# Nanobody mutations at the surface of an HMA domain

The nanobody covers a patch of an HMA domain-containing protein from Bacillaceae where helices, loops and a little of a strand meet. The helices present acidic side chains, while the loops offer hydrophobic side chains and backbone groups available for hydrogen bonding.

Target sequence: MQEKIFKISNLHSDEDARKLTGAMLDVWGISQAEASTQHKTVTIKFDERMSSQEDFKQAVREAGFDLISE

Starting nanobody: EVQLVESGGGLVQPGGSLRLSCAASGFALSERVVSWVRQAPGKGLEWIGRIFQDGITSYNPSLKSLVTISRDNSKNTLYLQMNSLRAEDTATYYCARANAENPSRAYWGQGTTVTVSS

Folding the sequences together gives this model.
């Protein structure tokens, strides 16, 4: 299990946070997802053998959010 | 009621090609991220790739040149095309989907076995 944090430019409301965490959890291999509107981040815990960073980025885009490249 | 049923496995010679199918029921493939994984005898699970709701695919970099994932929404069926098969591709192949009620447990099928043998 590993943890990763992504910065999100358009994460504004609690509704946004629920939408984003739901989209992240739809990727098999992610076991936990937590979004912070305060910090503009989503934090995931995942099985590194079952996923790649491109999967996480695509899930963010699929939900309608923009990653800040870091 | 969510079910995934893999088919199309069998015996194939090295260098051959094979297309596997994953028939989904209880949900539409266009509504979920669905993955292909495999497990070789005596080994752990290996992620192959996945398809997102909009049809964009993502692949394990080590397998990207050998596999193609596609989807037919009218048949609610996911496909895995495999080319240039080798003995190390012998495995049981599964399609899998996340379980929103219990994220630590996926929905996955019984698998379909591919044997690559000369």
């Amino acid at each position: 299990m590993q943890e990763k944090i992504f910065k999100i430019s358009n994460l504004h409301s609690d509704e946004d946070a629920r939408k984003l965490t739901g989209a992240m959890l739809d990727v098999w291999g992610i076991s936990q997802a937590e979004a912070s509107t305060q910090h503009k981040t989503v934090t995931i815990k995942f099985d590194e053998r079952m996923s790649s960073q491109e999967d996480f980025k695509q899930a963010v885009r699929e939900a309608g959010f923009d990653l800040i490249s870091e | 009621e969510v079910q995934l049923v893999e088919s199309g496995g069998g015996l194939v010679q090295p260098g051959g090609s094979l297309r596997l199918s994953c028939a989904a029921s209880g949900f539409a493939l266009s509504e979920r991220v669905v993955s292909w994984v495999r497990q070789a005898p005596g080994k752990g699970l290996e992620w192959i790739g996945r398809i997102f709701q909009d049809g964009i695919t993502s692949y394990n970099p080590s397998l990207k040149s050998l596999v193609t994932i596609s989807r037919d929404n009218s048949k609610n069926t996911l496909y895995l095309q495999m080319n240039s098969l080798r003995a190390e591709d012998t495995a049981t192949y599964y399609c899998a989907r996340a379980n929103a009620e219990n994220p630590s447990r996926a929905y996955w099928g019984q698998g379909t076995t591919v044997t690559v043998s000369s």

All structures and changes in binding described here are predicted, and none is measured. Residues are numbered sequentially along each chain, without an antibody numbering scheme.

The target's acidic residues here include Asp26, Glu54, Asp55 and Glu62, and its loops carry Val27, Trp28 and Met50. The binder meets this surface with its framework and its variable loops, CDR1, CDR2 and CDR3. Each round mutates the running best, initially the starting nanobody, and is compared with it.

## Round 1: Ala98Leu

Q: What follows from Ala98Leu in the binder's CDR3?

A: Predicted affinity decreases, so Ala98 stays. The alanine rests against target Asp26, whereas the leucine variant cannot be placed reliably. A larger hydrophobic group may fit poorly beside this aspartate.

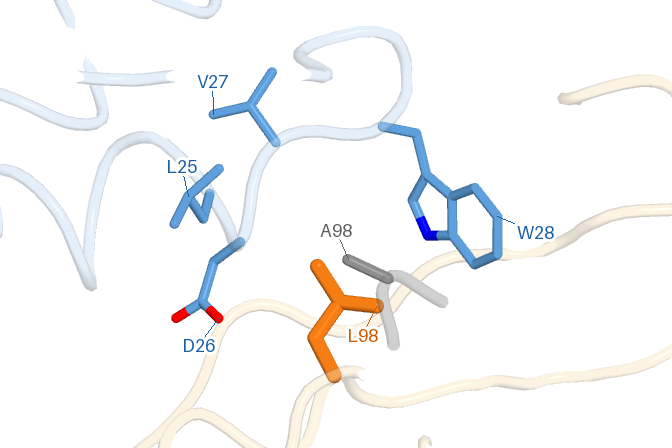
Ala98Leu near target Leu25, Asp26, Val27 and Trp28, with the old side chain gray, the new one orange and target residues blue. In every panel, a dashed line is a polar contact in that particular model; only those that persist from model to model count as bonds in the text.

## Round 2: Ser58His

Q: How does Ser58His in CDR2 affect the binder?

A: Predicted affinity is about the same, and serine is retained. Ser58 hydrogen-bonds to target Asp55. Histidine keeps that bond, adds bonds to the backbone of target Glu54 and Asp55, and lies against both residues and Gln58. These extra contacts bring no evident benefit.

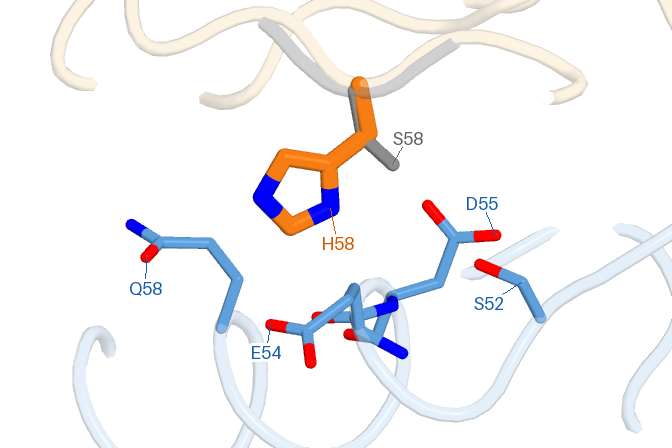
Ser58His with target Glu54, Asp55 and Gln58.

## Round 3: Arg50Glu

Q: What does reversing a CDR2 charge with Arg50Glu do?

A: The modelled interaction gets much weaker, so Arg50 stays. Arginine forms a salt bridge with target Asp55, touches Val27 and hydrogen-bonds to the backbone of Trp28 and Met50. The variant has no dependable placement, but glutamate cannot donate those bonds and would probably repel Asp55.

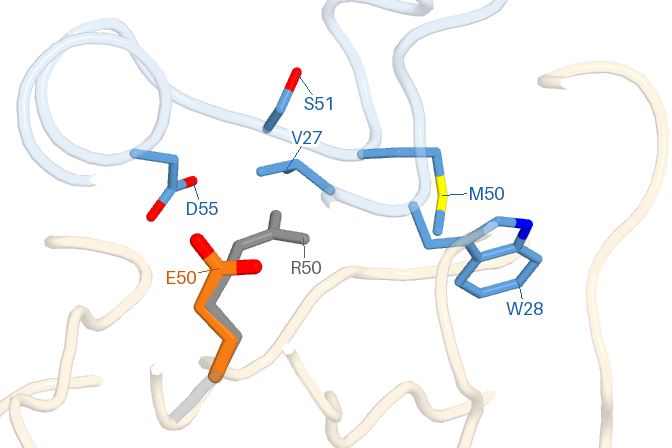
Arg50Glu, overlaid on the earlier design's pose, with target Trp28, Met50 and Asp55.

## Round 4: Ser58Asn

Q: How does the binder fare with an amide in CDR2, through Ser58Asn?

A: Predicted affinity increases, and the variant becomes the running best. Both serine and asparagine hydrogen-bond to target Asp55, so the contacts alone do not explain the gain. The amide may reach its partner with better geometry than serine or histidine does.

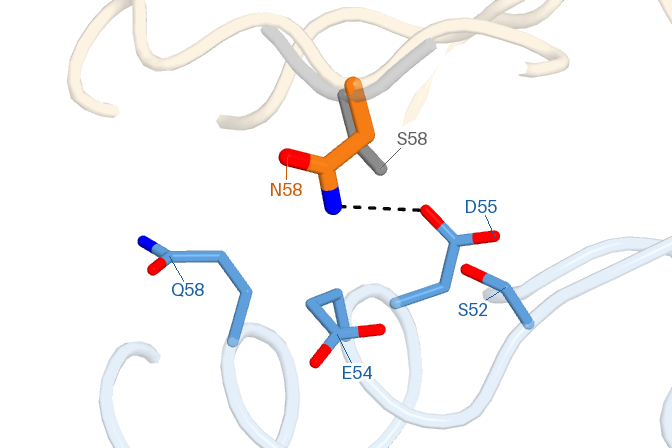
Ser58Asn with target Glu54, Asp55 and Gln58.

## Round 5: Arg50Ser, Ala100Tyr and Ala106Val

Q: What happens when Arg50Ser in CDR2 joins Ala100Tyr and Ala106Val in CDR3?

A: The result is a far poorer predicted binder, and none is kept. Beforehand, Ala100 grazes target Leu25 and Ala106 sits against target Trp28; afterwards, the binding arrangement is uncertain. Losing Arg50's salt bridge and hydrogen bonds is a plausible cause, but the three effects cannot be separated.

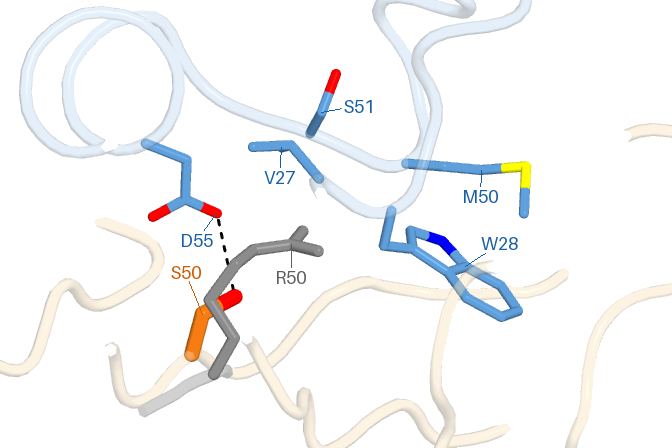
Arg50Ser with target Trp28, Met50 and Asp55.

## Round 6: Phe52Leu

Q: What is the effect of exchanging hydrophobic side chains in CDR2 with Phe52Leu?

A: It is expected to reduce affinity sharply, so Phe52 remains. The ring lies against target Asp55, Gln58 and Ala59, and no convincing complex emerges with leucine. A broad, flat ring may cover this helical surface in a way that a branched chain cannot.

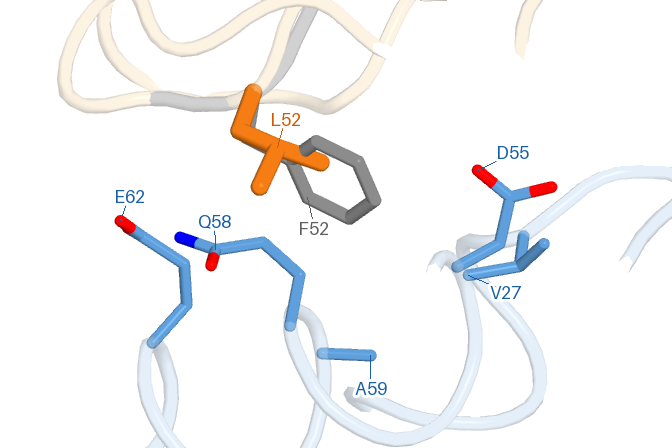
Phe52Leu, overlaid on the earlier design's pose, with target Asp55, Gln58 and Ala59.

## Round 7: Arg50Met

Q: How does Arg50Met, a long but neutral replacement in CDR2, compare?

A: Predicted affinity decreases greatly, and the mutation is dropped. The variant's contacts cannot be assigned with confidence. Methionine resembles arginine's hydrocarbon stem, which suggests that the charged tip, bonding to target Asp55 and the loop backbone, is what matters.

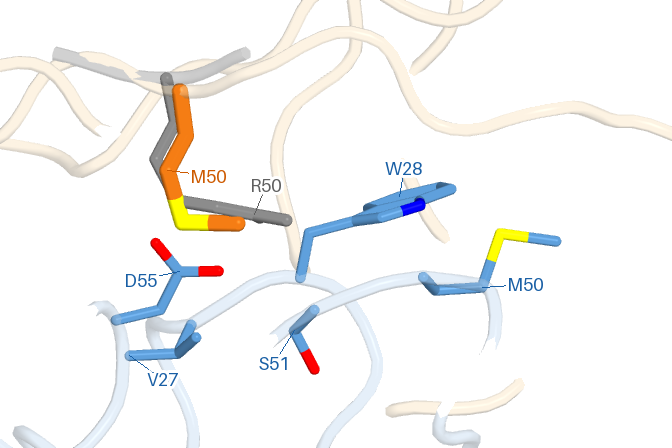
Arg50Met with target Trp28, Met50 and Asp55.

## Round 8: Val33Pro, Asn58Thr and Ala96Leu

Q: What comes of combining Val33Pro in CDR1, Asn58Thr in CDR2 and Ala96Leu in CDR3?

A: The modelled interaction is about as strong as before, and the running best stands. Pro33 still touches target Asp26 but loses valine's backbone hydrogen bond, consistent with proline having no backbone NH. Thr58 keeps the bond to target Asp55 and also presses against it.

Leu96 contacts target Trp28, as alanine does. Elsewhere, binder Ala106 loses its contact with that tryptophan, while binder Ala100 gains one with target Leu25. Gains and losses may cancel.

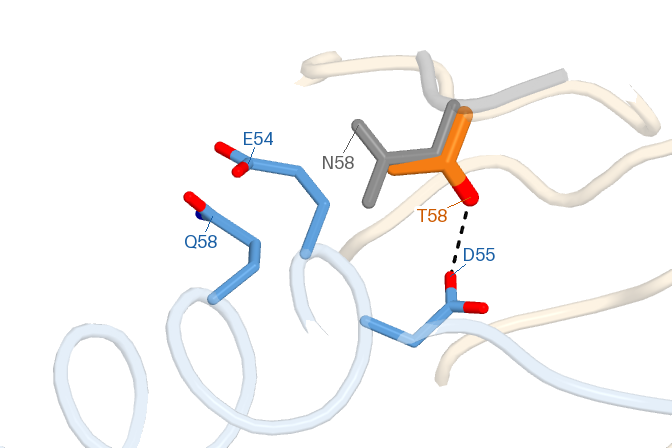
Asn58Thr with target Glu54, Asp55 and Gln58.

## Round 9: Arg32Phe, Val33Tyr and Phe52Tyr

Q: How do Arg32Phe and Val33Tyr in CDR1 perform alongside Phe52Tyr in CDR2?

A: Together they are expected to reduce affinity greatly, and all are discarded. In the running best, Arg32 brushes target Asp26, Val33 bonds to it through the backbone, and Phe52 covers the helix around target Gln58. The variant finds no clear position. Added bulk may crowd the interface, though no single mutation can be blamed.

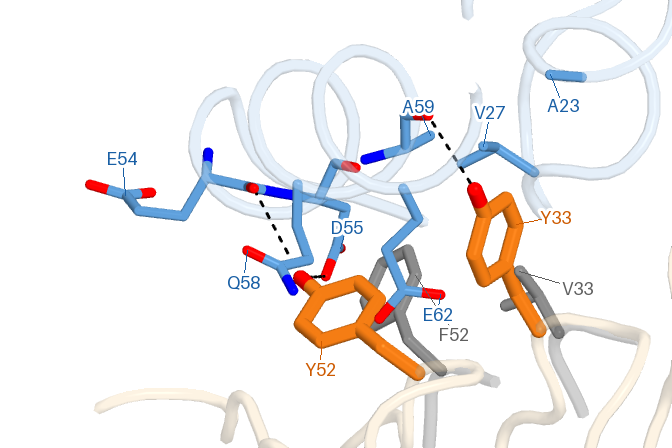
Phe52Tyr and Val33Tyr with target Val27, Asp55, Gln58 and Glu62.

## Round 10: Ile56His

Q: Does Ile56His in CDR2 alter the prediction?

A: Predicted affinity is essentially unchanged, and Ile56 stays. Either side chain leans on target Gln58, suggesting that this contact does not require a purely hydrophobic residue.

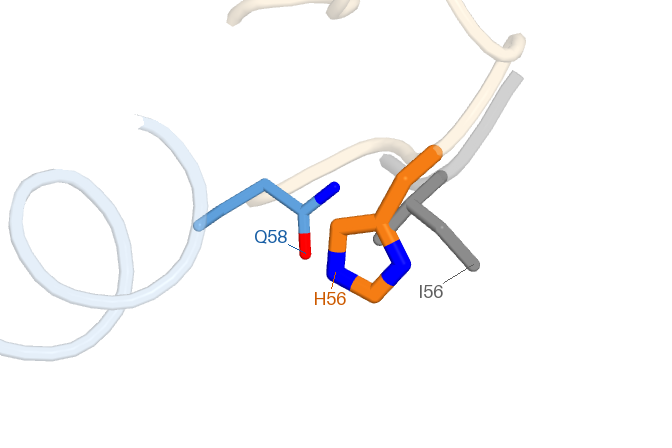
Ile56His with target Gln58.

## Round 11: Asp54Glu

Q: What does lengthening an acidic CDR2 side chain with Asp54Glu do?

A: The variant is a comparable predicted binder and is not adopted. Asp54 hydrogen-bonds to target Gln58 and sits against the similarly charged Glu62. Glutamate exchanges that bond for one from its backbone to Glu62, and binder Gln53 stops packing against Glu62. The two negative charges remain close together.

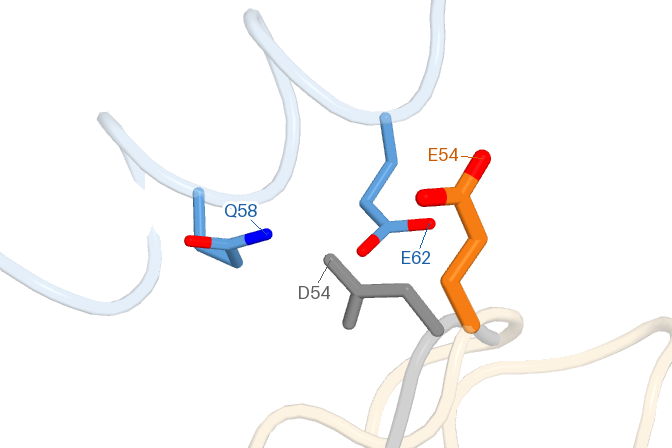
Asp54Glu with target Gln58 and Glu62.

## Round 12: Asp54Ser

Q: What about Asp54Ser at the same binder position?

A: The modelled interaction gets stronger, and Ser54 joins Asn58 in the running best. Serine gives up the bond to target Gln58 but hydrogen-bonds to Glu62 through both backbone and side chain. Binder Gln53 again loses its packing against Glu62. The gain probably comes from replacing a repelling charge with a hydrogen-bond donor, which glutamate does not achieve.

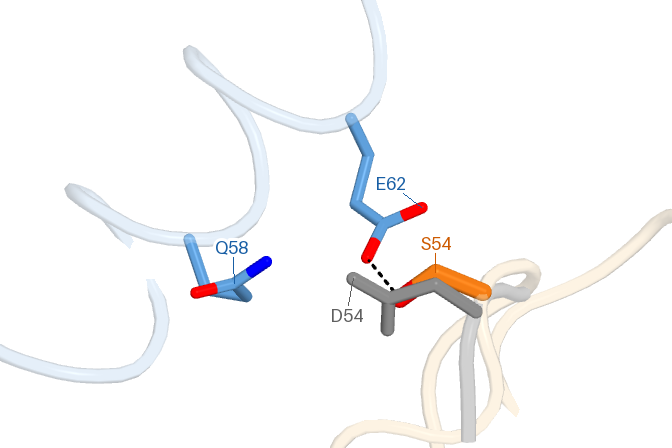
Asp54Ser with target Gln58 and Glu62.

## Round 13: Phe52Gly

Q: How does the binder respond to Phe52Gly in CDR2?

A: Predicted affinity decreases steeply, so phenylalanine is kept. Its ring now contacts target Glu62 as well as Asp55, Gln58 and Ala59. The glycine variant yields no trustworthy complex; removing the side chain presumably leaves a gap and may loosen the loop.

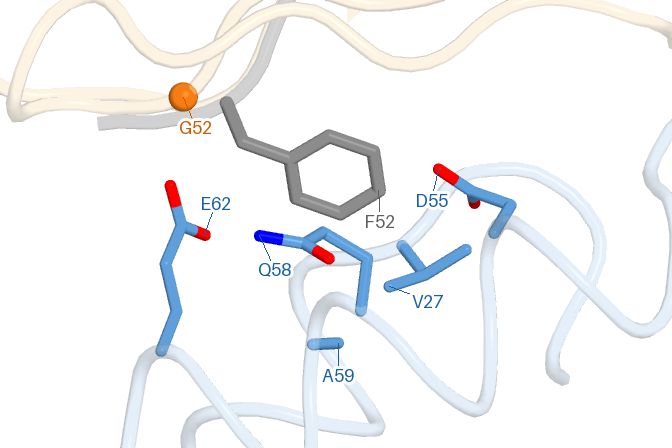
Phe52Gly with target Asp55, Gln58, Ala59 and Glu62.

## Round 14: Ala28Thr, Val33Ile and Gln53Arg

Q: What results from Ala28Thr and Val33Ile in CDR1, together with Gln53Arg in CDR2?

A: Expected affinity holds roughly level, and none is carried forward. Binder position 28 makes no lasting target contact with either residue. Ile33 preserves valine's contacts with target Asp26 and also reaches Val27, which binder Arg50 stops touching.

Arg53 trades glutamine's hydrogen bond to target Asp26 for a backbone bond to Glu62, and binder Pro103 gains contact with target Ser31. The interface appears to be rearranged without net benefit.

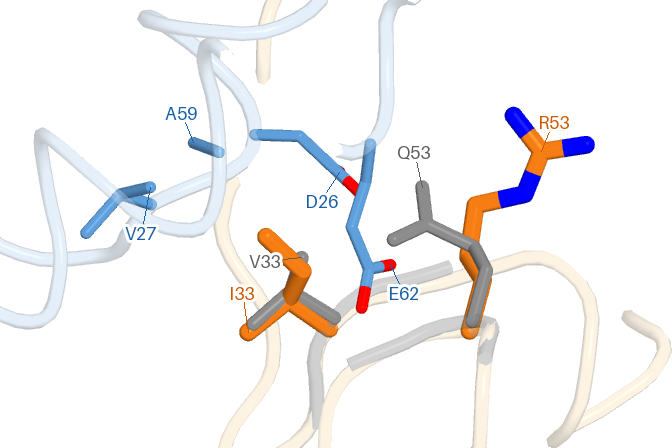
Val33Ile and Gln53Arg with target Asp26, Val27 and Glu62.

## Round 15: Gln53Pro, Ser104Gly and Arg105Ser

Q: How does Gln53Pro in CDR2 fare with Ser104Gly and Arg105Ser in CDR3?

A: The combination is expected to enhance affinity, and all three enter the running best. Pro53 loses the hydrogen bond to target Asp26 and settles against Glu62. Binder positions 104 and 105 previously lack steady contacts; now Gly104 forms a backbone-to-backbone hydrogen bond with target Ile30, and Ser105 lightly brushes Trp28. Binder Pro103 also comes to rest on target Leu25 and Ser31.

Glycine's flexibility may let CDR3 approach the target, while proline may steady CDR2, but the credit belongs to the set.

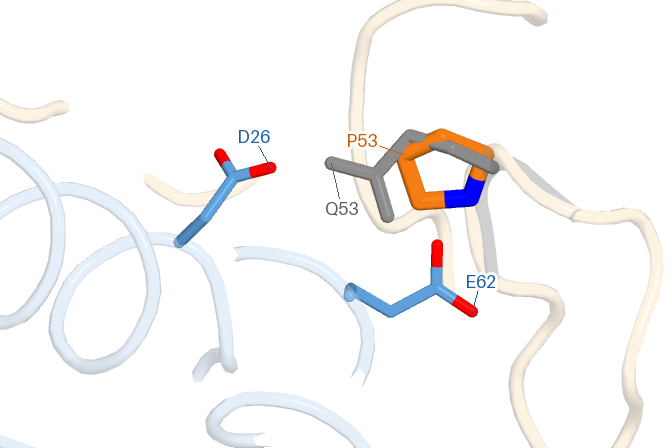
Gln53Pro with target Asp26 and Glu62.

## Round 16: Phe52Asn

Q: What happens when Phe52Asn puts a polar side chain into CDR2?

A: This is a much poorer predicted binder, and Phe52 stays. The variant cannot be positioned with confidence. Although asparagine could in principle hydrogen-bond to the target helix, it apparently cannot replace the ring's packing across Asp55, Gln58, Ala59 and Glu62.

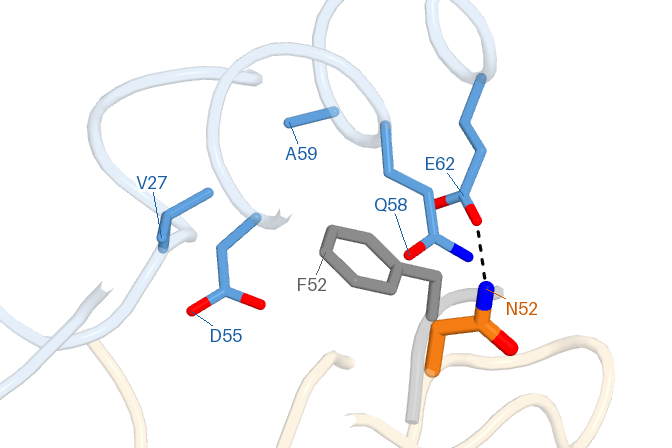
Phe52Asn with target Asp55, Gln58, Ala59 and Glu62.

## Round 17: Ile56Thr

Q: Where does Ile56Thr in CDR2 leave the binder?

A: The modelled interaction has much the same strength, so isoleucine remains. Threonine touches target Gln58 just as isoleucine and histidine do, suggesting tolerance of both size and polarity here.

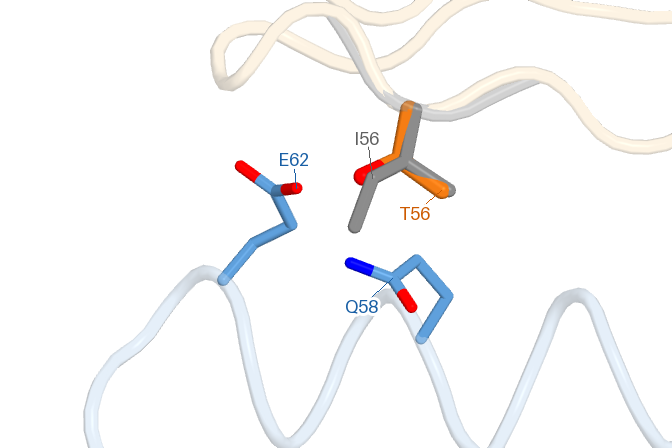
Ile56Thr with target Gln58 and Glu62.

## Round 18: Asn99Asp

Q: What does adding a negative charge to CDR3 with Asn99Asp do?

A: Predicted affinity stays about level, and the mutation is not kept. Neither residue contacts the target consistently, so the charge probably lies too far from the acidic surface to matter.

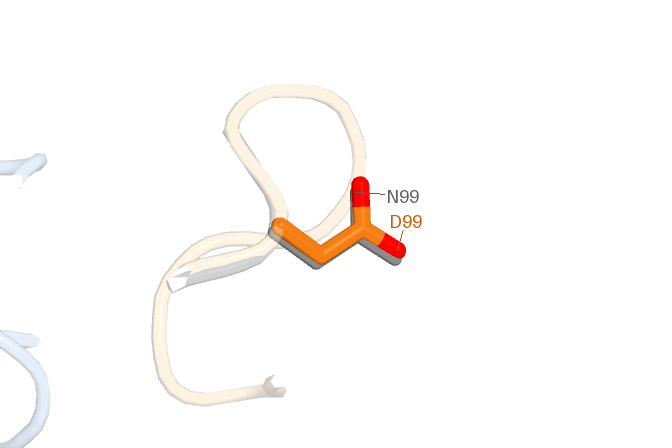
Asn99Asp, with no target residue near enough to be drawn.

## The resulting nanobody

The overall best is the design from round 15, carrying Gln53Pro, Asp54Ser, Ser58Asn, Ser104Gly and Arg105Ser. It is a far better predicted binder than the start, and its interface is modelled with moderate confidence.

Final sequence: EVQLVESGGGLVQPGGSLRLSCAASGFALSERVVSWVRQAPGKGLEWIGRIFPSGITNYNPSLKSLVTISRDNSKNTLYLQMNSLRAEDTATYYCARANAENPGSAYWGQGTTVTVSS

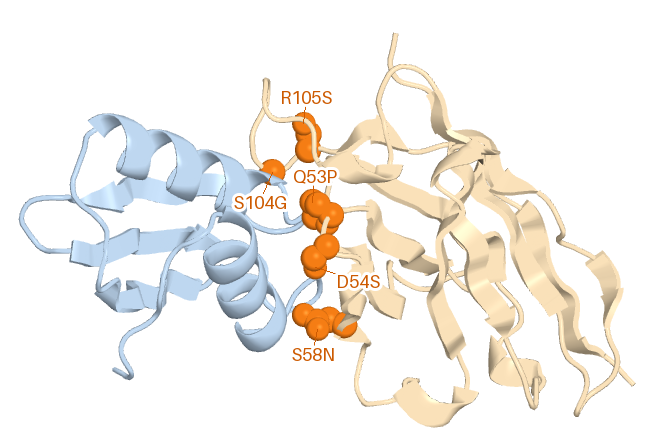
The whole final complex, with the target pale blue, the binder pale orange and side chains that differ from the start as orange spheres.

## What this target wants from a binder

The predictions most clearly favor arginine at binder position 50, linking target Asp55 to the loop backbone, and phenylalanine at 52, covering the adjacent helix. Around them, they favor neutral hydrogen-bond donors facing target acids: serine at 54 for Glu62 and asparagine at 58 for Asp55. Binder Pro53, Gly104 and Ser105 are favored as a group, with CDR3 meeting the backbone of target Ile30.

In the final model, binder Val37, Ala96, Ala98, Ala106 and Trp108 surround target Trp28, while binder Leu45 and Trp47 contact target Met50, although those framework residues are never varied. Target Asp26 receives a salt bridge from binder Arg32 and a backbone hydrogen bond from binder Val33.

Binder positions 56 and 99 tolerate the replacements tried. The predictions argue against replacing Arg50 or Phe52, enlarging Ala98 to leucine, or leaving an acidic side chain at binder position 54 beside target Glu62.